The target is a DUF211 domain-containing protein from a Thorarchaeota archaeon.

Target sequence: MGNESLPHGIRRIVLDVLKPHSPRLTDLALMLTRDERVNGLNISLKEVDQNTESITIYIEGDDLSYDSIKEILEQAGAVIHSIDQVVAGRRFVEEVKIQPENS

Starting antibody Fv, with heavy chain (HC) and light chain (LC) each numbered sequentially: VH: EVQLQQSGTVLARPGASVKMSCKASGYTSDRSMSHWVKQRPGQGLEWIGTISPWIDYISYNQKFKGKAKLTAVTSASTAYMEVSSLTNEDSAVYYCTRDVSGISNRMAYWGQGTSVTVSS VL: DVLMTQTPLSLPVSLGDQASISCRSSQSLLFDGINLFLEWYLQKPGQSPKLLIYKASNRASGVPDRFSGSGSGTDFTLKISRVEAEDLGVYYCFQGLGSRTFGGGTKLEIK

Backbone model:
């Protein structure tokens, strides 16, 4: 009998992604929700170029699989440019903004 | 090895519809994409559309939107394409293809083709 | 749509010759600095097409090393270092960026 609450899974991934103009952002969002480990997501459009759209995808879930998310994105013709944030464990540790004082 | 078996030759009348099938055997993945490609006699290859059932995604070449309809039954490892309102221009061999598992846009596996002839 | 233009349309060769086939796209196929969506296919007489090259330069499984792909952006080349009888057929380039399109084909045939 499994215990569900161990702090070992990936809970948030933030991705910088380049995609073709099709599929639309709304279609892409629905495609990503087909991964059952995804609890929710937010897609923000950053830039639209001649052939591509630059987007940020914020994904939260339980024991997220980067490989599964990457596969969905690749089937949509998109490419992950970078992984900008990862949060793992039982508790969400939010970003702490630390400003350099004497640079 | 993955093999794709397509349904047999179709002789059809103008204005009719045809629904053809493509069944995968061997190693199969619920996450594979299926593609359909048209080749008229003596002509090149033309992409019709792509279906990824596990993410509810279908993409059509704009030329074939409304002409072709893609569906799939994942539990049977079978993709379908229906071509409607047939004309002589629809006489062609229609190929189904599948990608390599987890790698989109690579048509690594091809069926033998379904020949459709629209009677004159 | 991205137009894919192949040259030549017909390439007569003798067995053992080097062959070179060109493909030009109407738009750059670079995606994040990589030619992710440029592929080459061979259709032998009476057969279904087969994947030869993906990502412009990577050979598909089982493809002999006499086949090589090169180029970037809008200009791509497929080379066959020593043509064998089994290499005869029609070669297609293909792009999968956005809508998917094939080139018009290049028929490799005996002189």
């Amino acid at each position: 009998m499994g215990n569900e609450s161990l702090p070992h899974g990936i809970r948030r991934i933030v991705l910088d992604v380049l995609k073709p103009h099709s599929p639309r952002l709304t279609d892409l969002a629905l495609m990503l929700t087909r991964d059952e480990r995804v609890n929710g997501l937010n897609i923000s459009l950053k830039e639209v170029d001649q052939n591509t759209e630059s987007i940020t995808i914020y994904i939260e879930g339980d024991d997220l699989s980067y490989d599964s998310i990457k596969e969905i994105l690749e089937q949509a013709g998109a490419v992950i440019h970078s992984i900008d944030q990862v949060v793992a464990g039982r508790r969400f540790v939010e970003e702490v903004k630390i400003q350099p004082e004497n640079s | 090895e993955v093999q794709l078996q397509q349904s047999g030759t179709v002789l059809a009348r103008p204005g009719a519809s045809v629904k053809m099938s493509c069944k995968a055997s061997g190693y199969t993945s619920d996450r594979s994409m299926s593609h359909w490609v048209k080749q008229r006699p003596g002509q090149g290859l033309e992409w019709i559309g792509t279906i990824s059932p596990w993410i509810d995604y279908i993409s059509y070449n704009q030329k074939f939107k409304g002409k072709a309809k893609l569906t799939a039954v994942t539990s049977a490892s079978t993709a379908y394409m229906e071509v409607s309102s047939l004309t002589n221009e629809d006489s062609a061999v229609y190929y189904c293809t599948r990608d390599v598992s987890g790698i989109s846009n690579r048509m690594a596996y091809w069926g033998q083709g379904t020949s459709v002839t629209v009677s004159s | 749509d991205v137009l894919m233009t192949q040259t030549p349309l017909s390439l007569p060769v003798s067995l053992g010759d080097q062959a070179s086939i060109s493909c030009r796209s109407s738009q750059s196929l670079l995606f994040d600095g990589i030619n992710l969506f440029l592929e080459w296919y061979l259709q032998k007489p009476g057969q279904s097409p087969k994947l030869l090259i993906y990502k412009a330069s990577n050979r598909a499984s089982g493809v002999p090393d006499r086949f090589s792909g090169s180029g970037s952006g809008t200009d791509f080349t497929l080379k066959i270092s020593r043509v064998e009888a089994e290499d005869l057929g029609v070669y297609y380039c293909f792009q999968g960026l956005g809508s998917r399109t094939f080139g018009g084909g290049t028929k490799l045939e005996i002189k």

Every structure and every effect on binding here is a computer prediction, not a measurement.

Up, down or flat: what does HC Ser104→Thr do to predicted binding? Flat. Serine has no steady contact, while threonine, larger by a methyl group, rests against the target's Gln75. Meanwhile HC Trp54 loses its hydrogen bond to that glutamine, so gain and loss may cancel. The starting design remains the reference.

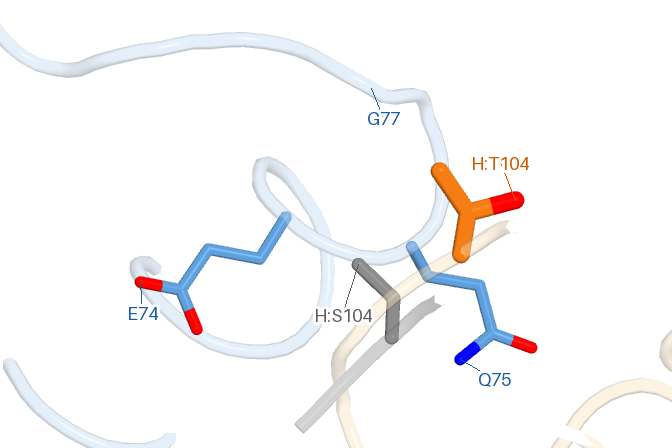
HC Ser104→Thr with target Glu74, Gln75 and Gly77; the old side chain is gray, the new one orange and the target blue. Each close-up shows one of several predicted models, with close polar atoms joined by dashes; the discussion ignores those that don't recur across predictions.

Does pairing HC Asp56→Tyr with HC Ser104→Trp weaken predicted binding? Yes, severely. In the reference, Asp56 lies against the target's Arg34, a natural partner for an acid. This candidate has no reliable docked structure. Lost charge or added bulk could be responsible, but the swaps can't be separated, and both are dropped.

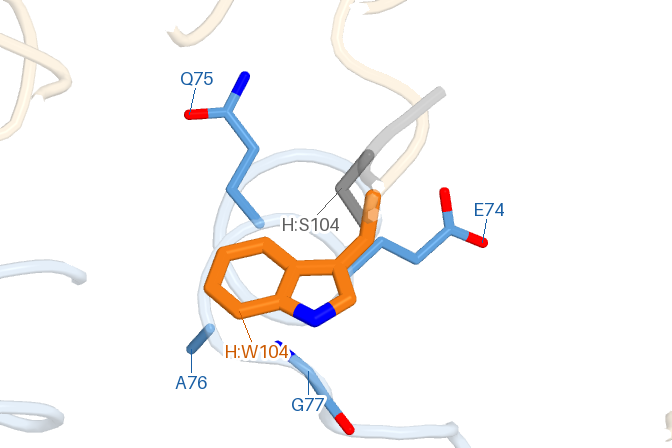
HC Ser104→Trp, laid onto the reference pose, with target Glu74, Gln75, Ala76 and Gly77.

Does LC Arg100→Met affect how the antibody binds? It seems to: predicted binding falls sharply, and the position on the target becomes uncertain. The arginine only grazes the target's Gln75, so its contacts don't explain the damage. Its charge may matter indirectly, and it stays.

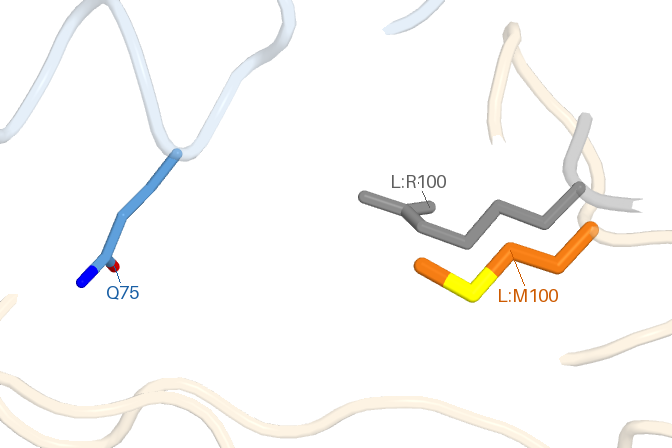
LC Arg100→Met with target Gln75.

Does the HC Ser52→Leu candidate hold the target more tightly? Seemingly not; its modelled grip is far looser, with no convincing pose. Serine's hydroxyl hydrogen-bonds to the target's Gln75. Leucine cannot make that bond and needs more room, which suggests this spot suits a small polar residue. Serine stays.

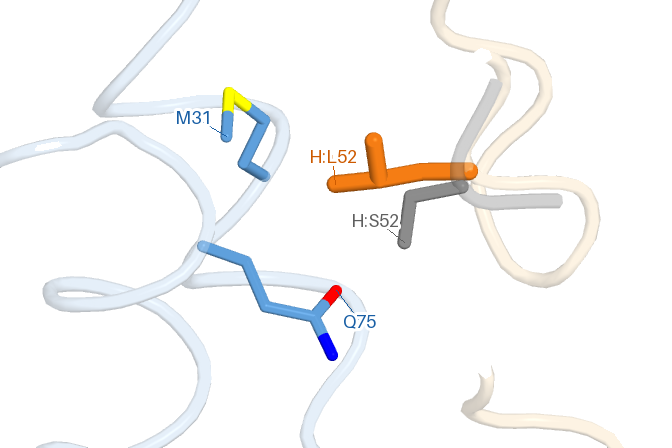
HC Ser52→Leu, laid onto the reference pose, with target Met31 and Gln75.

Should we expect HC Arg31→Tyr plus HC Trp54→Thr to bind less well than the reference? Yes, much weaker binding is predicted. Arg31 forms a salt bridge with the target's Glu71 and hydrogen-bonds to its Ser68. Trp54 covers target Glu71, Ile72 and Gln75, all on one helix. Removing a charge and a broad ring together leaves no dependable pose, though the blame can't be divided. Neither swap is kept.

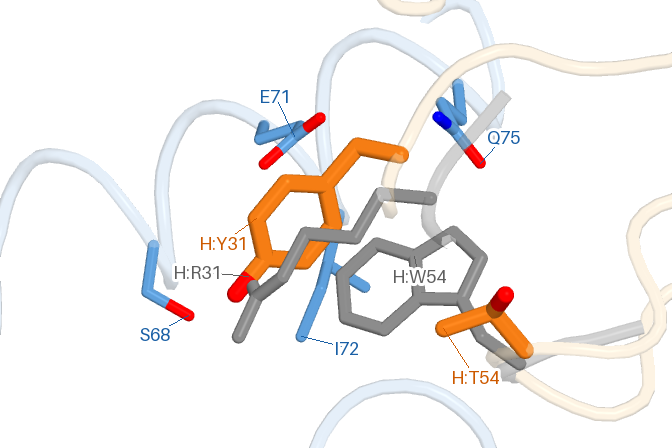
HC Arg31→Tyr and Trp54→Thr, laid onto the reference pose, with target Ser68, Glu71, Ile72 and Gln75.

Is HC Trp54→Tyr with HC Ile55→Lys expected to keep, gain or lose binding? It likely loses a great deal, and the docking is unresolved. Ile55 normally nestles among the target's Met31, Arg34 and Ile72. Lysine would bring positive charge to a largely oily patch beside an arginine, while tyrosine shrinks the neighboring ring. Either could hurt, and the reference stands.

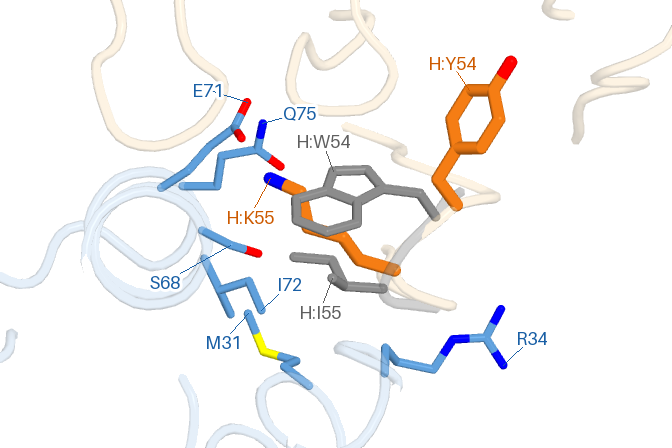
HC Trp54→Tyr and Ile55→Lys, laid onto the reference pose, with target Met31, Arg34, Ser68, Glu71, Ile72 and Gln75.

Does LC Phe31→Thr send predicted binding up, down or nowhere? Essentially nowhere. Phenylalanine spreads over the target's Leu18, Lys19, Thr52, Ala78 and Val79, whereas threonine just brushes its Val79 and His81. HC Asp56 and LC Phe37 lose contacts too. The ring seems less important than its footprint suggests, but with nothing gained, it stays.

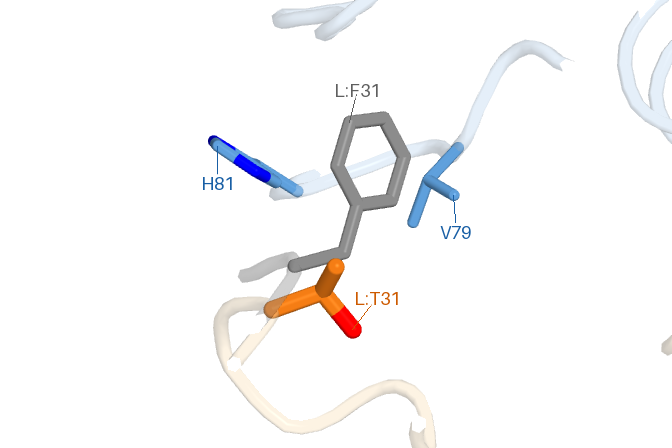
LC Phe31→Thr, with the old binder laid onto the new pose, beside target Val79 and His81.

Do HC Asp99→Tyr and LC Phe31→Trp together weaken binding? No, modelled binding looks unaffected. HC position 99 makes no lasting contact either way. Tryptophan keeps the target's Leu18, Lys19 and Thr52, and trades its Ala78 and Val79 for Pro20. LC position 31 apparently tolerates very different sizes. Neither swap carries forward.

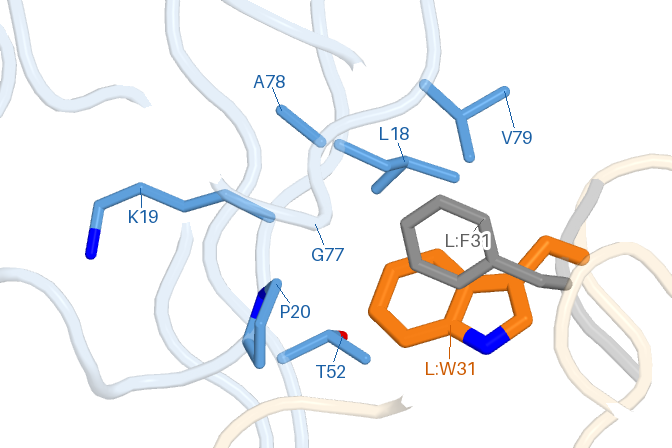
LC Phe31→Trp with target Leu18, Lys19, Pro20, Thr52, Gly77, Ala78 and Val79.

Does HC Gly102→Arg change predicted binding? It doesn't appear to. Glycine's backbone hydrogen bond to the target's Glu71 disappears, and the arginine finds no stable partner. LC Ser28 and Leu97 pick up contacts with the target's Asn51, perhaps compensating. The reference is unchanged.

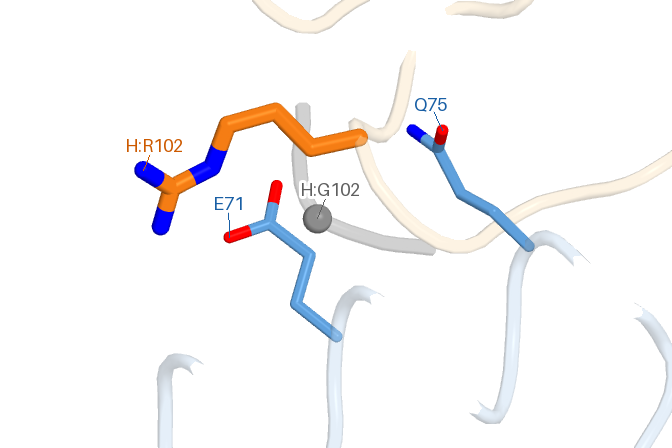
HC Gly102→Arg with target Glu71 and Gln75.

Does HC Trp54→Tyr combined with LC Ala60→Phe tighten the hold? Seemingly not; the predicted grip loosens. Tyrosine keeps target Ile72 and the backbone hydrogen bond to Arg34, but gives up Glu71 and Gln75. HC Ile55 and Asp56 also slip off target Arg34, although HC Ile55 gains target Gln75 and HC Tyr57 bonds to target Ser22. LC position 60 has no steady contact, so the smaller ring is the likelier cause, though it isn't tested alone. Both swaps are discarded.

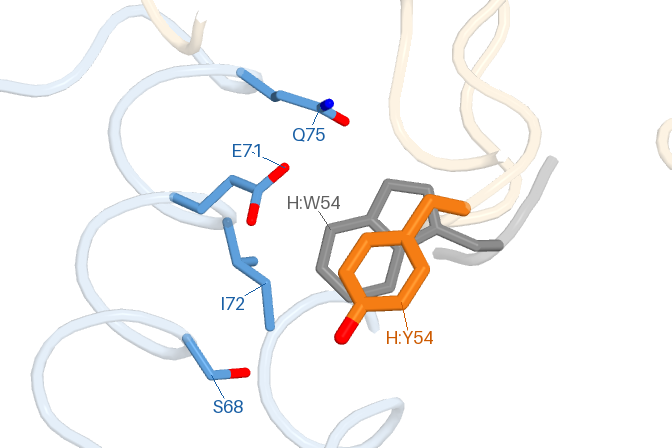
HC Trp54→Tyr with target Ser68, Glu71, Ile72 and Gln75.

Would we anticipate weaker binding from HC Ser101→Arg? No, better binding is predicted. Serine has no regular partner, but arginine lies against the target's Glu71 and forms a salt bridge with it. Length and positive charge probably help here because, unlike at HC position 102, they actually engage the acid. This candidate becomes the reference.

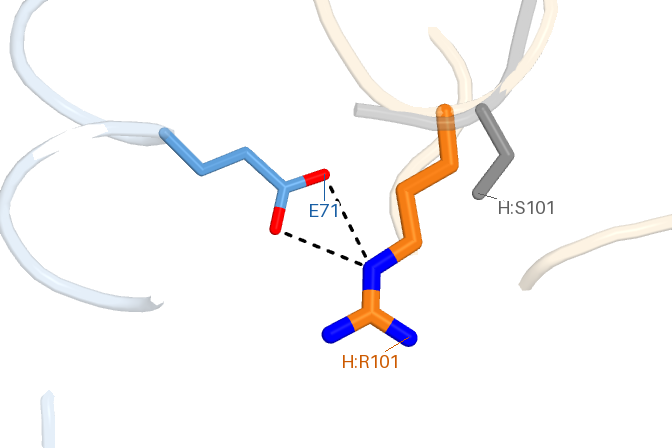
HC Ser101→Arg with target Glu71.

Will HC Tyr57→Phe with LC Asp32→Glu keep, gain or lose binding? The prediction is a loss. Phenylalanine retains the target's Pro23 and Met31 and adds Ala76. The longer glutamate still touches target His81 but lacks the hydrogen bond that aspartate makes in the current reference. LC Phe31 and Phe37 also shed contacts. That points toward the LC swap without proving it, and neither is adopted.

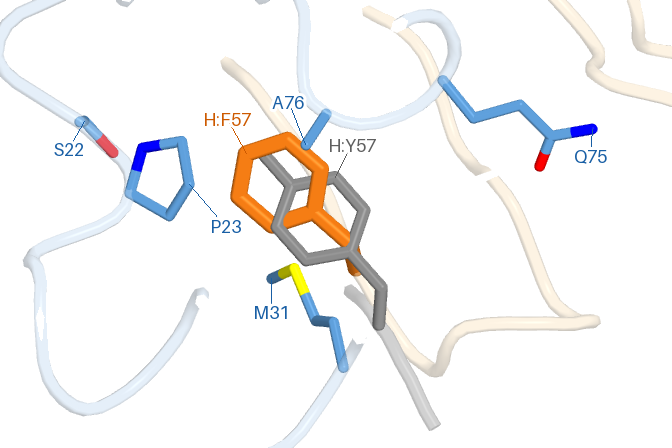
HC Tyr57→Phe with target Ser22, Pro23, Met31, Gln75 and Ala76.

Up, down or flat for HC Arg31→Tyr on its own? Far down in the prediction, with no trustworthy pose. Tyrosine cannot reproduce the salt bridge to the target's Glu71, and may not reach its Ser68 as arginine does. This swap is damaging even with HC Trp54 intact and HC Arg101 present, so Arg31 stays.

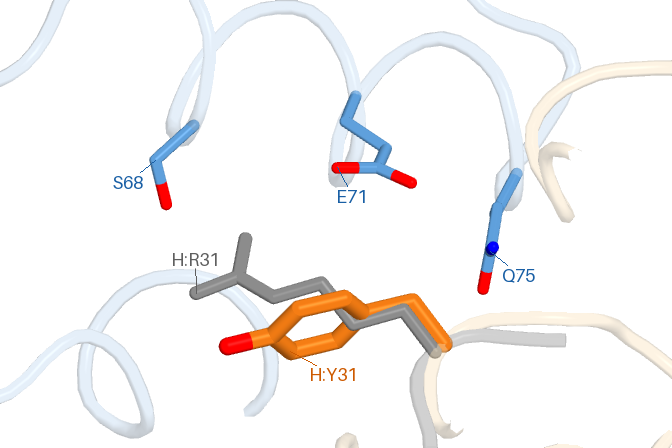
HC Arg31→Tyr, laid onto the reference pose, with target Ser68, Glu71 and Gln75.

Does HC Met33→Gln with HC Val100→Glu weaken binding? No, it is predicted to strengthen it. Methionine simply leans on the target's Gln75; glutamine, similar in length but polar, keeps that contact and hydrogen-bonds to its backbone. HC position 100 has no steady contact before or after. The new bond is a plausible explanation, though the swaps aren't separated. The gain comes despite HC Arg101 losing its salt bridge and LC Phe37 leaving target Gly77. Both swaps enter the reference.

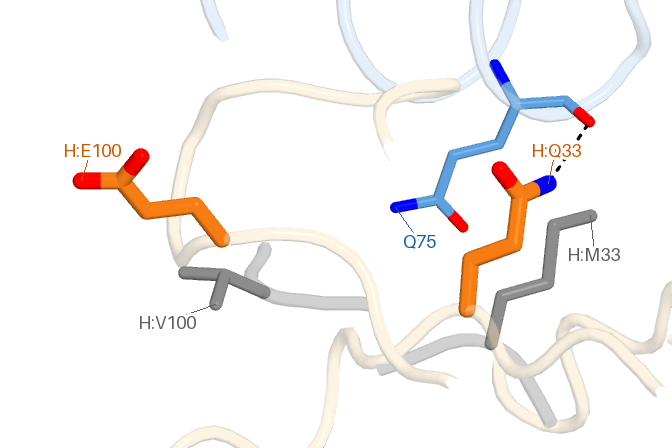
HC Met33→Gln and Val100→Glu with target Gln75.

Does LC Phe31→Tyr plus LC Leu97→Phe affect binding? It seems to: predicted binding improves. Tyrosine keeps the target's Leu18 but lets go of Val79. Leucine scarcely reaches target Gly77, whereas the new phenylalanine settles against Lys19, Pro20 and Thr52, which offer nonpolar surface for a ring. Given the tolerance of LC position 31, Phe97 is the likelier contributor, but only the pair is tested. It becomes the new reference.

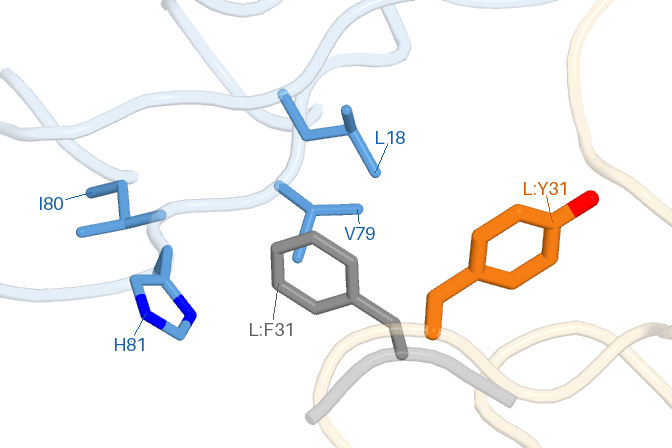
LC Phe31→Tyr with target Leu18, Val79, Ile80 and His81.

Does HC Ser104→Thr with LC Arg100→Lys grip more tightly? Seemingly not; the modelled hold stays similar. Serine now touches the target's Glu74, and threonine adds Gln75, again without evident benefit. Neither arginine nor lysine at LC position 100 makes steady contact. That lysine is tolerated where methionine was not fits an indirect role for positive charge. The reference stays.

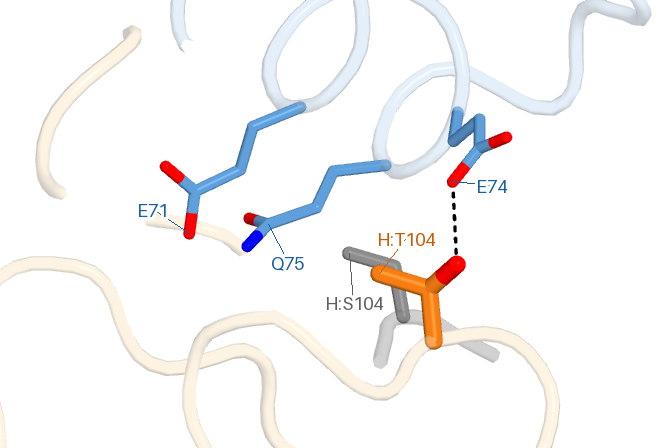
HC Ser104→Thr with target Glu71, Glu74 and Gln75.

The best design overall carries HC Met33→Gln, Val100→Glu and Ser101→Arg, with LC Phe31→Tyr and Leu97→Phe. It is predicted to bind far better than the start, through a confidently modelled interface.

Final sequence: VH: EVQLQQSGTVLARPGASVKMSCKASGYTSDRSQSHWVKQRPGQGLEWIGTISPWIDYISYNQKFKGKAKLTAVTSASTAYMEVSSLTNEDSAVYYCTRDERGISNRMAYWGQGTSVTVSS VL: DVLMTQTPLSLPVSLGDQASISCRSSQSLLYDGINLFLEWYLQKPGQSPKLLIYKASNRASGVPDRFSGSGSGTDFTLKISRVEAEDLGVYYCFQGFGSRTFGGGTKLEIK

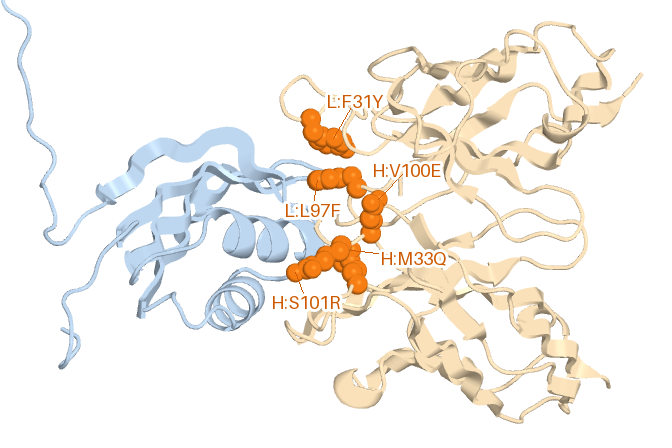
The final complex, with the target pale blue, the antibody pale orange and side chains that differ from the start as orange spheres.

So what does this target want? The predictions favor a firm hold on its helix bearing Glu71 and Gln75: arginine at HC 31 for Glu71, tryptophan at HC 54 across the helix, and polar partners for Gln75, with serine at HC 52 and probably glutamine at HC 33. Arginine at HC 101 helps when introduced, though its salt bridge doesn't persist. Nearby, hydrophobic HC Ile55 and aromatic HC Tyr57 cover target Met31, while acidic HC Asp56 pairs with target Arg34.

On the light chain, the predictions lean toward an aromatic ring at 97 for target Lys19, Pro20 and Thr52, a short acid at 32 for target His81, and a positive charge at 100. LC 31 is forgiving. They disfavor tyrosine at HC 31, a bulky nonpolar residue at HC 52 and methionine at LC 100, and every candidate that shrinks HC Trp54 fares worse, though always alongside another swap.